# Reshaping a nanobody against a head-tail adaptor protein

Target, the head-tail adaptor protein: MATFKPSDFNRKADFGTVESKQNPNNGSIKKSFVKQFSLWYAPKTRTLNQQYQIQGTALDNTKVIVVRHNTALEGIKVAQIDGVMYDIVQYSPDESNAIIAYDFVTLKRRT

Starting nanobody (numbered sequentially along the chain): EVQLVESGGGTVQPGGSLRLSCEVSGTTFGILLIGWDRQAPGKQRELVATIIFGGKLVYADSVKGRFAISRDKDKNTVYLEMNNLKPEDTAVYYCDVLYPDFRIFDIARSWGQGTQVTVSS

Here is the predicted structure of the unmutated complex.
């Protein structure tokens, strides 16, 4: 089983929703990210072999992050990292009963 | 540690039907994509049908309307119903699974050993 040190979780991701707000003066619609909470994640650089295996699949152009197990992620649809918004395409919680457990979050950049 | 058990291949006449199945085990973090590829002699492996995240179904144009993919979540088994089979469907069919893998901290991919489908008169 691979292990992480606490110091490996050194990058911050914000999780939440997107809200539509109408300007009362002119009726225009603005969508903005509304943060609900943050988690620290372990950054991972995809190897060339890993990229090659997913290229051309529906997982193309996705990003995966690992966080400590946290059920607050259930039902969350959007993440923001370094000002960039992502759809959470899948939350993959650790299904083992390990004392120290981790979750995978698969992200795809919003257009 | 991820294991795939494929079944359902065989020989049929044109217009016949077959049902392929693939049972997946050993996925600690579940499955992201599951489906079927095929490879005919002398050709490159190609996507046939895939269930992607959110339950969306994706088919190759050449099989739309004839093939149907489905999944039994209770058994983690995927099926490919193949109807109105044609000689050009002759190929080895591979179960194809993409899943989160903690050992590599990313998405891993596994294929089955393949099952032969032959359509001949």
């Amino acid at each position: 089983m691979a292990t992480f040190k606490p110091s490996d979780f050194n990058r911050k991701a914000d999780f939440g929703t997107v809200e539509s707000k109408q300007n009362p003066n002119n009726g225009s619609i603005k969508k903005s990210f509304v943060k609900q909470f943050s988690l620290w994640y372990a950054p991972k650089t995809r190897t060339l072999n890993q990229q090659y295996q997913i290229q051309g699949t529906a997982l193309d152009n996705t990003k995966v992050i690992v966080v400590r197990h946290n059920t607050a992620l259930e039902g969350i649809k959007v993440a923001q990292i370094d000002g960039v918004m992502y759809d959470i395409v899948q939350y993959s919680p650790d299904e083992s009963n390990a004392i120290i457990a981790y979750d995978f979050v698969t992200l795809k950049r919003r257009t | 540690e991820v294991q795939l058990v494929e079944s359902g291949g065989g020989t049929v006449q044109p217009g016949g039907s077959l049902r392929l199945s693939c049972e997946v085990s050993g996925t600690t973090f579940g499955i992201l994509l599951i489906g079927w590829d095929r490879q005919a002699p002398g050709k490159q492996r190609e996507l046939v049908a895939t269930i992607i995240f959110g339950g969306k179904l994706v088919y190759a144009d050449s099989v739309k309307g004839r093939f149907a993919i489905s999944r039994d979540k209770d058994k983690n088994t995927v099926y490919l119903e193949m109807n109105n089979l044609k000689p050009e469907d002759t190929a080895v069919y591979y179960c194809d699974v993409l899943y989160p893998d903690f050992r590599i901290f990313d998405i891993a991919r596994s294929w089955g050993q393949g099952t032969q489908v032959t359509v001949s008169s």

Every structure and outcome here is a computer prediction, not a laboratory measurement.

## Leucine 33 to phenylalanine, phenylalanine 102 to arginine, aspartate 106 to glutamate

The binder's Leu33 rests on the target's Ala58 and Leu59. In CDR3, Phe102 meets target Met1, Phe4, Tyr102 and Phe104, and Asp106 salt-bridges target Arg46. Are these mutations expected to increase affinity?

Result: No, a large decrease is expected. No reliable complex emerges, perhaps because arginine puts charge into a hydrophobic patch. The starting design remains the incumbent, the best so far.

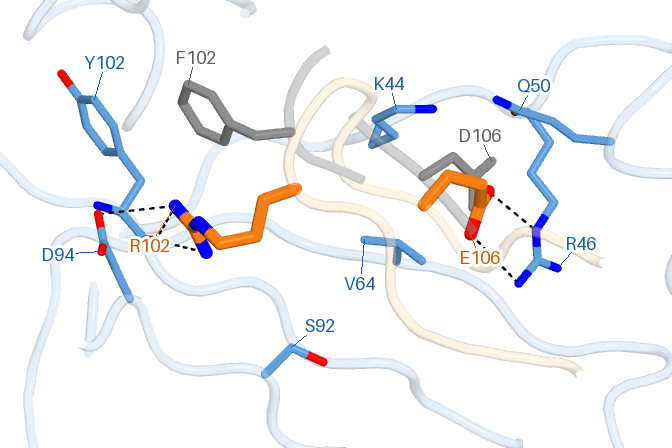
Phenylalanine 102 to arginine and aspartate 106 to glutamate (old side chains gray, new orange), with target Arg46 and Tyr102 in blue. Dashes in these pictures mark polar contacts in a single prediction; the text goes by what most predictions agree on, which may be fewer bonds.

## Leucine 98 to isoleucine, phenylalanine 105 to tyrosine

In CDR3, Leu98 touches target Ile54 and Leu59, and Phe105 touches target Ala2, Phe4 and Lys44. True or false: these mutations weaken predicted binding.

Result: True, so both are dropped. Tyr105 adds target Tyr102 and Phe104, while Ile98 trades Ile54 for Thr57. Backbone hydrogen bonds to target Gln50 and Gln90 disappear, possibly outweighing the added packing.

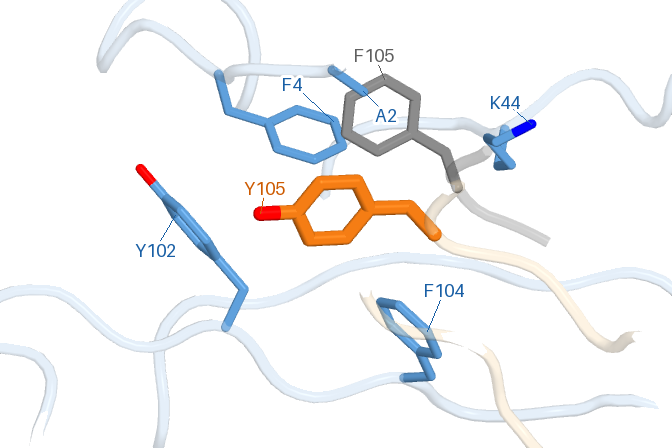
Phenylalanine 105 to tyrosine, beside target Phe4, Lys44 and Tyr102.

## Isoleucine 31 to glutamate, phenylalanine 53 to valine, aspartate 101 to proline

Ile31's backbone hydrogen-bonds to target Gln90, Phe53 in CDR2 covers target Ala58, Leu59 and Val89, and Asp101 grazes target Phe104. Would predicted binding be unaffected?

Result: No, it drops sharply, and the incumbent stays. Docking becomes uncertain. Valine may cover too little surface, or proline may distort CDR3.

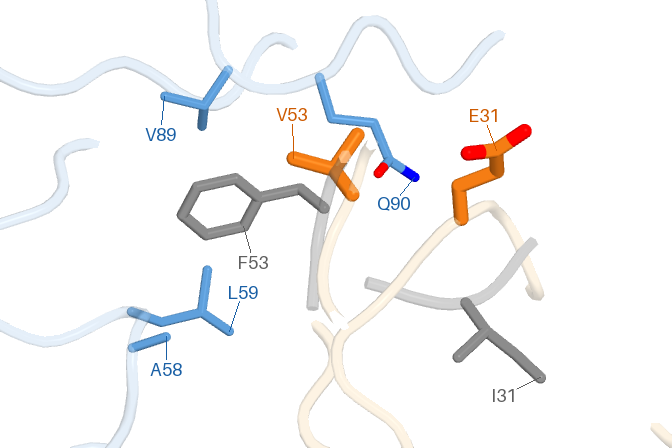
Phenylalanine 53 to valine and isoleucine 31 to glutamate, overlaid on the incumbent's pose near target Leu59 and Gln90.

## Phenylalanine 29 to leucine, isoleucine 104 to leucine

Phe29 in CDR1 lies against target Ser92, Pro93, Asp94 and Phe104. The binder's Ile104 touches target Gln50 and bonds to it through the backbone. Is affinity expected to rise?

Result: No, a steep fall is expected, and neither mutation is kept. The binder finds no dependable position, perhaps for want of a broad ring at 29.

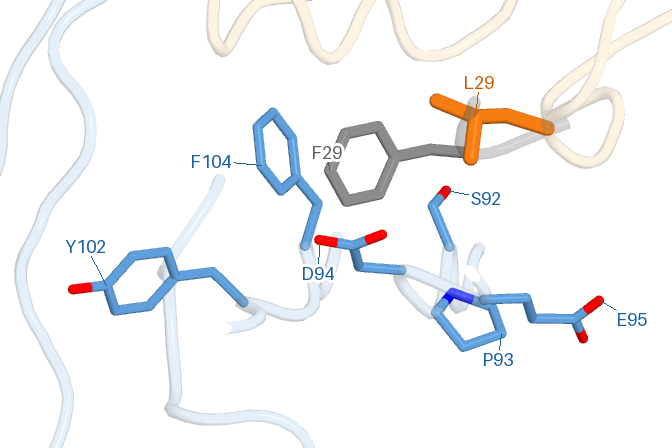
Phenylalanine 29 to leucine, near target Ser92, Pro93 and Phe104.

## Isoleucine 52 to threonine, isoleucine 104 to alanine

Ile52 in CDR2 contacts target Ala58, and Ile104 leans on target Gln50. True or false: this pair makes a weaker predicted binder.

Result: True, much weaker, so the incumbent holds. The arrangement is unresolved; both mutations remove nonpolar bulk that may support the loops.

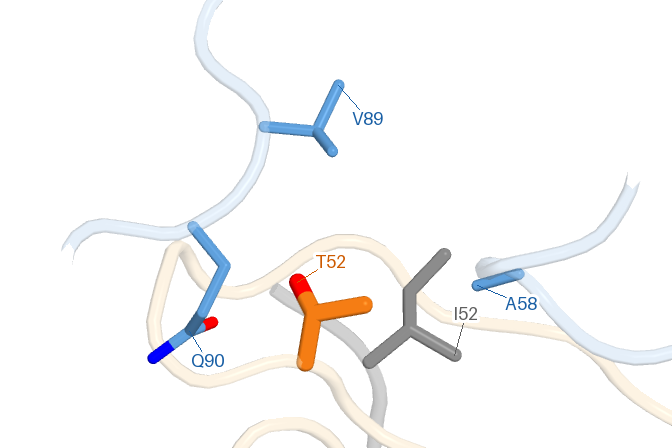
Isoleucine 52 to threonine, near target Ala58, Val89 and Gln90.

## Proline 100 to phenylalanine, phenylalanine 102 to arginine, isoleucine 107 to leucine

Pro100 and Phe102 both meet target Phe104, while Ile107 nestles against target Ile54, Leu59 and Val64. Is it true that modelled binding would be unchanged?

Result: No, it falls heavily, without a credible complex, and all are discarded. Arg102 is again a suspect, though losing proline could also loosen CDR3.

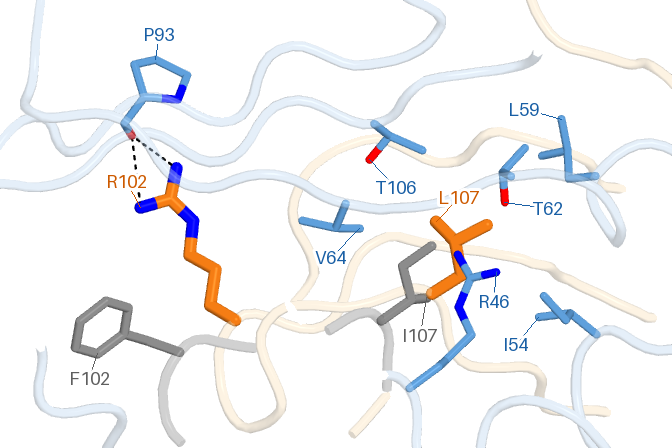
Isoleucine 107 to leucine and phenylalanine 102 to arginine, with target Ile54, Leu59 and Val64.

## Leucine 32 to proline, arginine 109 to tyrosine

Leu32 touches target Leu59 and Gln90, and Arg109 hydrogen-bonds to the backbone of target Gln53. Should we expect higher affinity?

Result: No, far lower affinity is expected, and the incumbent stands. Placement is unreliable. Proline may bend CDR1, and tyrosine may not reproduce arginine's bond.

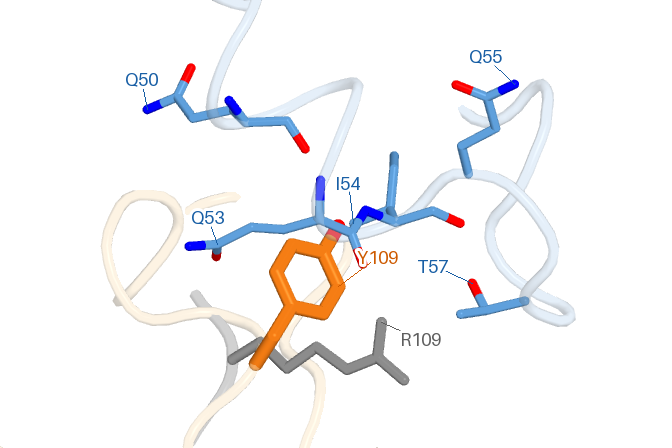
Arginine 109 to tyrosine, overlaid on the incumbent's pose near target Gln53 and Ile54.

## Threonine 28 to methionine, phenylalanine 29 to proline, leucine 33 to alanine

In CDR1, Thr28 pairs backbone to backbone with target Glu95, Phe29 covers target Ser92 to Asp94, and Leu33 meets target Ala58 and Leu59. True or false: predicted binding weakens.

Result: True, drastically, so none is retained. No convincing complex forms, plausibly because proline and alanine strip away much of CDR1's packing surface.

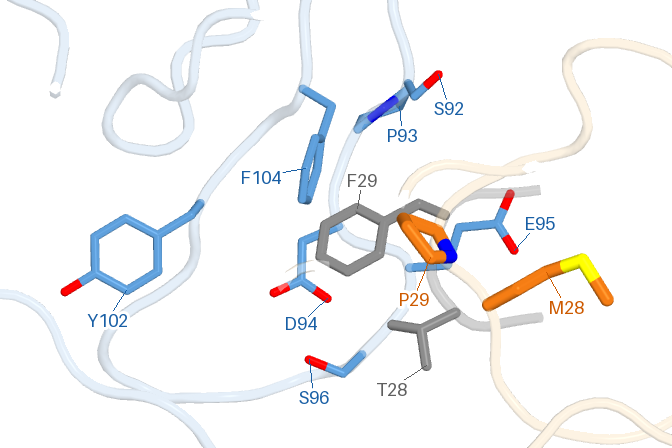
Phenylalanine 29 to proline and threonine 28 to methionine, overlaid on the incumbent's pose near target Pro93 and Glu95.

## Phenylalanine 29 to tryptophan, phenylalanine 102 to leucine

The binder's Phe29 and Phe102 both touch target Phe104, the former also reaching Pro93 and the latter Met1, Phe4 and Tyr102. Would predicted binding stay the same?

Result: No, it rises, and this design becomes the incumbent. Trp29 gives up Pro93 but hydrogen-bonds to the backbone of target Tyr102, something phenylalanine's ring cannot do. Leu102 exchanges Met1 for Val66 and keeps the patch hydrophobic. Either mutation could contribute.

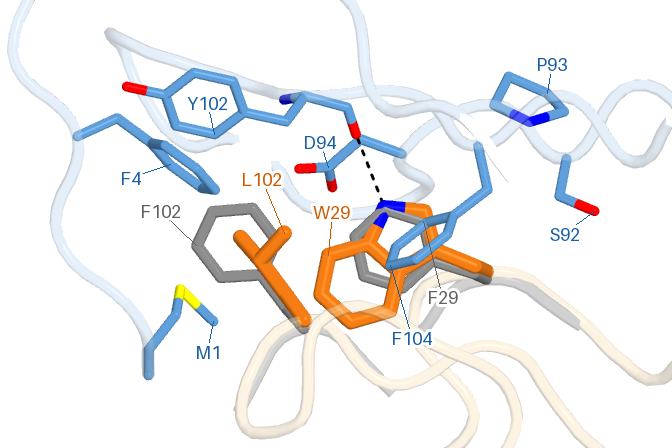
Phenylalanine 29 to tryptophan and phenylalanine 102 to leucine, among target Phe4, Tyr102 and Phe104.

## Tryptophan 29 to phenylalanine, leucine 32 to phenylalanine

Trp29 bonds to target Tyr102's backbone, and Leu32 sits against target Leu59 and Gln90. Are these mutations expected to increase affinity?

Result: No, a decrease is expected, so Trp29 and Leu32 stay. Phe32 additionally reaches target Thr106, but Phe29 loses the hydrogen bond and binder Leu33 slips off Leu59. This suggests tryptophan matters, without isolating it.

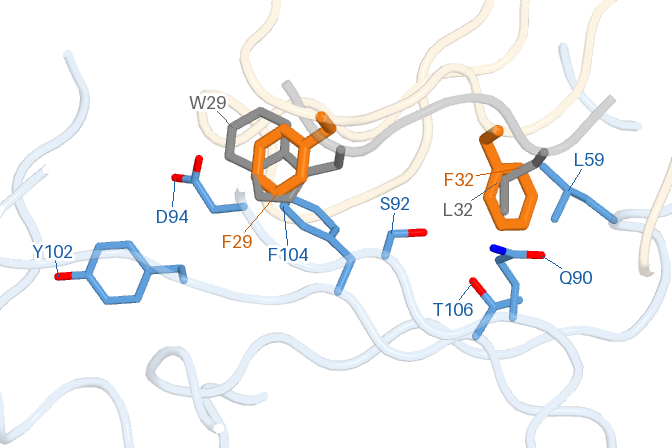
Tryptophan 29 and leucine 32 to phenylalanine, with target Gln90, Tyr102 and Thr106.

## Leucine 102 to isoleucine, isoleucine 104 to glycine, aspartate 106 to asparagine

Leu102 contacts target Phe4, Val66, Tyr102 and Phe104. Ile104's backbone bonds to target Gln50, and Asp106 pairs with target Arg46. True or false: modelled binding gets weaker.

Result: True, considerably, and the incumbent remains. The binding mode is uncertain. Neutral asparagine cannot form the salt bridge, and glycine may make CDR3 too flexible.

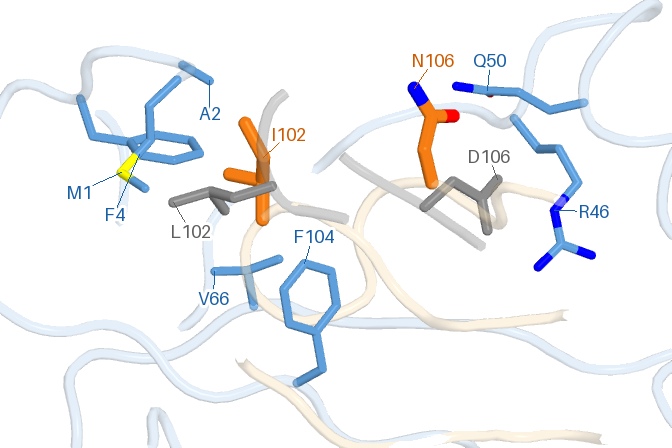
Leucine 102 to isoleucine and aspartate 106 to asparagine, overlaid on the incumbent's pose near target Phe4 and Arg46.

## Leucine 33 to isoleucine, isoleucine 107 to tyrosine

Leu33 and Ile107 share target Leu59, with Ile107 also touching Ile54 and Val64. Is it true that predicted binding would be unaffected?

Result: No, it drops, and both are set aside. Ile33 keeps its partners. Tyr107 leaves Ile54, reaches target Phe104 and hydrogen-bonds to target Ser92, while CDR3 loses contacts with target Gln50. These shifts offer no clear explanation.

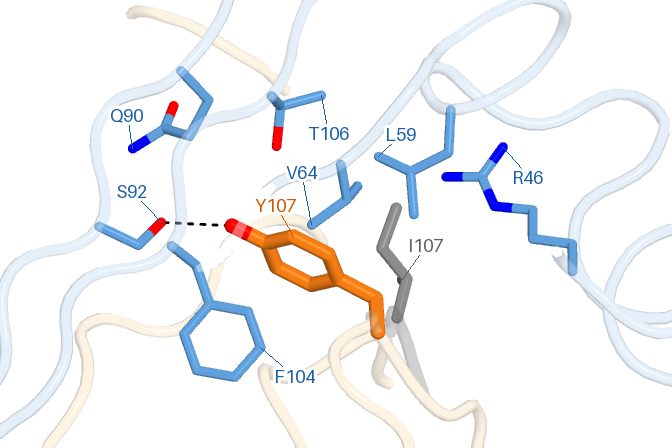
Isoleucine 107 to tyrosine, with target Leu59, Ser92 and Phe104.

## Threonine 27 to asparagine, threonine 28 to glycine, isoleucine 107 to tyrosine

Thr27 brushes target Glu95, Thr28 bonds to its backbone, and Ile107 touches target Ile54, Leu59 and Val64. Is stronger binding expected?

Result: No, much weaker binding is expected, leaving the incumbent in place. Tyr107 meets target Leu59 and Phe104, but Asn27 and Gly28 make no lasting contact. Trp29 loses its hydrogen bond and Leu33 its packing, suggesting CDR1 has loosened.

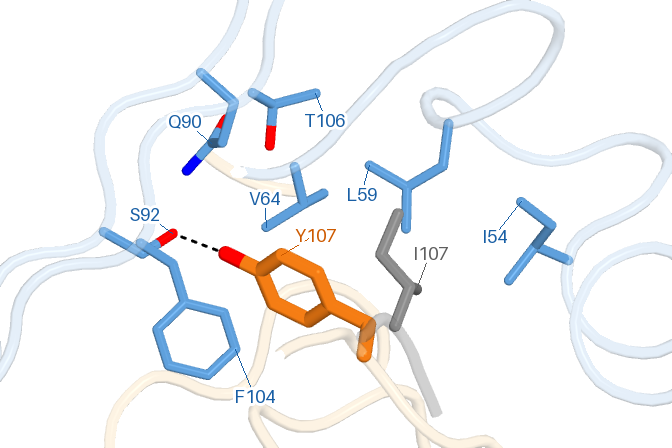
Isoleucine 107 to tyrosine, near target Leu59, Val64 and Phe104.

## Threonine 28 to serine, isoleucine 104 to threonine, arginine 109 to lysine

Thr28, Ile104 and Arg109 hydrogen-bond to target Glu95, Gln50 and Gln53, respectively. True or false: these mutations weaken predicted binding.

Result: True, greatly, so none carries forward. Thr104 adds a hydrogen bond to Gln50, but Lys109 merely touches Gln53 and Ser28 disengages. Threonine's branching may help hold position 28 against the target.

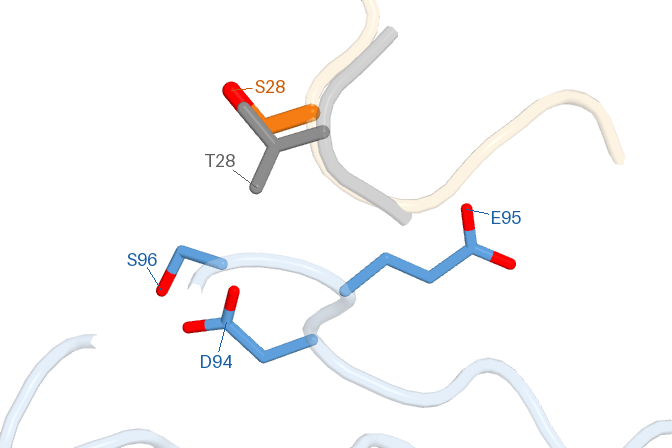
Threonine 28 to serine, near target Asp94, Glu95 and Ser96.

## Leucine 102 to phenylalanine, phenylalanine 105 to glycine, aspartate 106 to alanine

Leu102 and Phe105 share target Phe4, Phe105 also touches target Lys44, and Asp106 salt-bridges target Arg46. Would modelled binding hold steady?

Result: No, it plunges, no trustworthy complex appears, and the incumbent stays. The starting design accommodates Phe102, so the lost ring at 105 and charge at 106 are likelier causes.

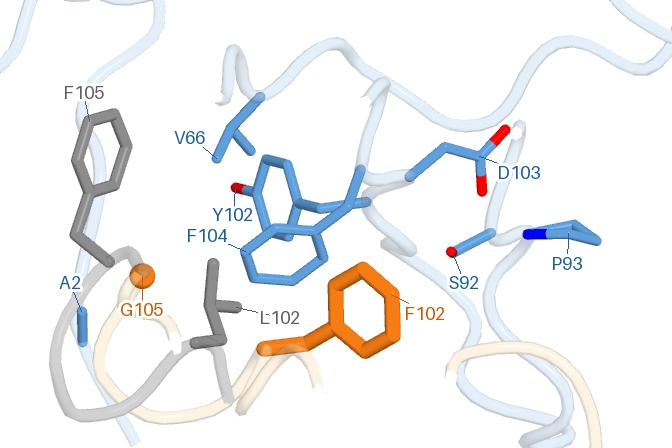
Leucine 102 to phenylalanine and phenylalanine 105 to glycine, overlaid on the incumbent's pose near target Val66 and Phe104.

## Threonine 27 to isoleucine, aspartate 101 to alanine, isoleucine 104 to phenylalanine

Thr27 and Asp101 only skim target Glu95 and Phe104, respectively, while Ile104's backbone bonds to target Gln50. Is affinity expected to increase?

Result: No, a large decrease is expected, and all are dropped. Docking is doubtful, and the sparse original contacts do not explain why.

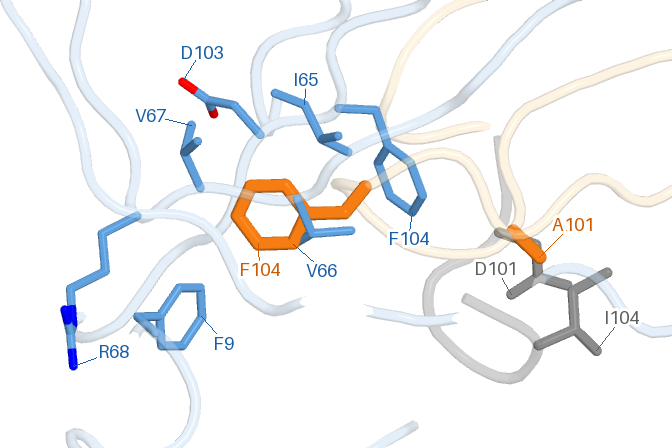
Isoleucine 104 to phenylalanine and aspartate 101 to alanine, overlaid on the incumbent's pose near target Val66 and Phe104.

## Leucine 32 to asparagine, isoleucine 52 to arginine, isoleucine 107 to methionine

Leu32 touches target Leu59 and Gln90, Ile52 target Ala58, and Ile107 target Ile54, Leu59 and Val64. True or false: this makes a weaker predicted binder.

Result: False, it is predicted to be stronger and becomes the incumbent. Asn32 keeps Gln90, Arg52 keeps Ala58, and Met107 keeps only Leu59. Binder Thr28 gains target Ser96 and a hydrogen bond to Asp94, and Trp29 reaches Pro93, while Ile104's backbone bond goes. CDR1 may sit better, but similar shifts accompany weaker designs, so contacts alone cannot explain the gain.

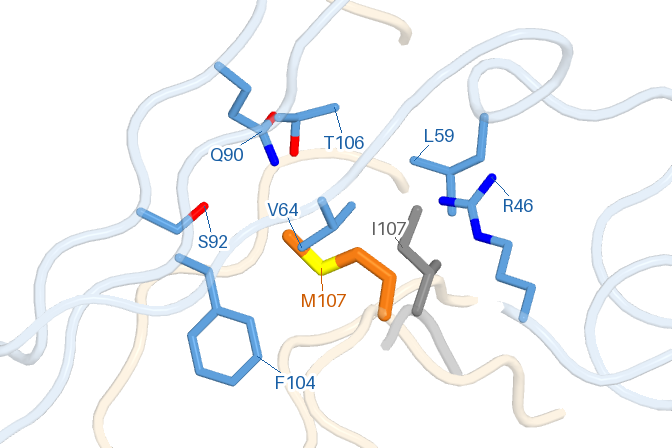
Isoleucine 107 to methionine, with target Leu59, Val64 and Phe104.

## What this target wants

That last design is the best overall, predicted to bind far better than the start through a confidently modelled interface. It carries Trp29, Asn32, Arg52, Leu102 and Met107.

Final sequence: EVQLVESGGGTVQPGGSLRLSCEVSGTTWGINLIGWDRQAPGKQRELVATIRFGGKLVYADSVKGRFAISRDKDKNTVYLEMNNLKPEDTAVYYCDVLYPDLRIFDMARSWGQGTQVTVSS

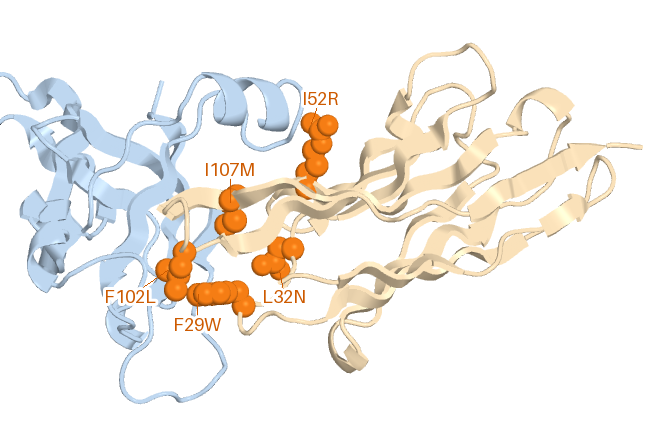
The final complex, target pale blue and binder pale orange, with mutated side chains as orange spheres.

The predictions favor hydrophobic coverage of two target regions. Around target Phe4, Tyr102 and Phe104, the binder uses leucine at 102, proline at 100, phenylalanine at 105 and a tryptophan at 29 that also donates a hydrogen bond. Around target Ala58 and Leu59, it uses Leu33, Phe53, Leu98 and Met107. Nearby positions 32 and 52 can accept polar side chains.

The favored polar anchors are binder Thr28 against target Asp94 and Glu95, Asp106 against target Arg46, and Arg109 against the backbone of target Gln53.

The predictions disfavor designs with arginine at 102, tyrosine at 107, new prolines or glycines in the loops, or replacements for Thr28, Ile104 or Asp106. Because mutations always come in groups, these warnings apply to combinations and do not isolate any single residue.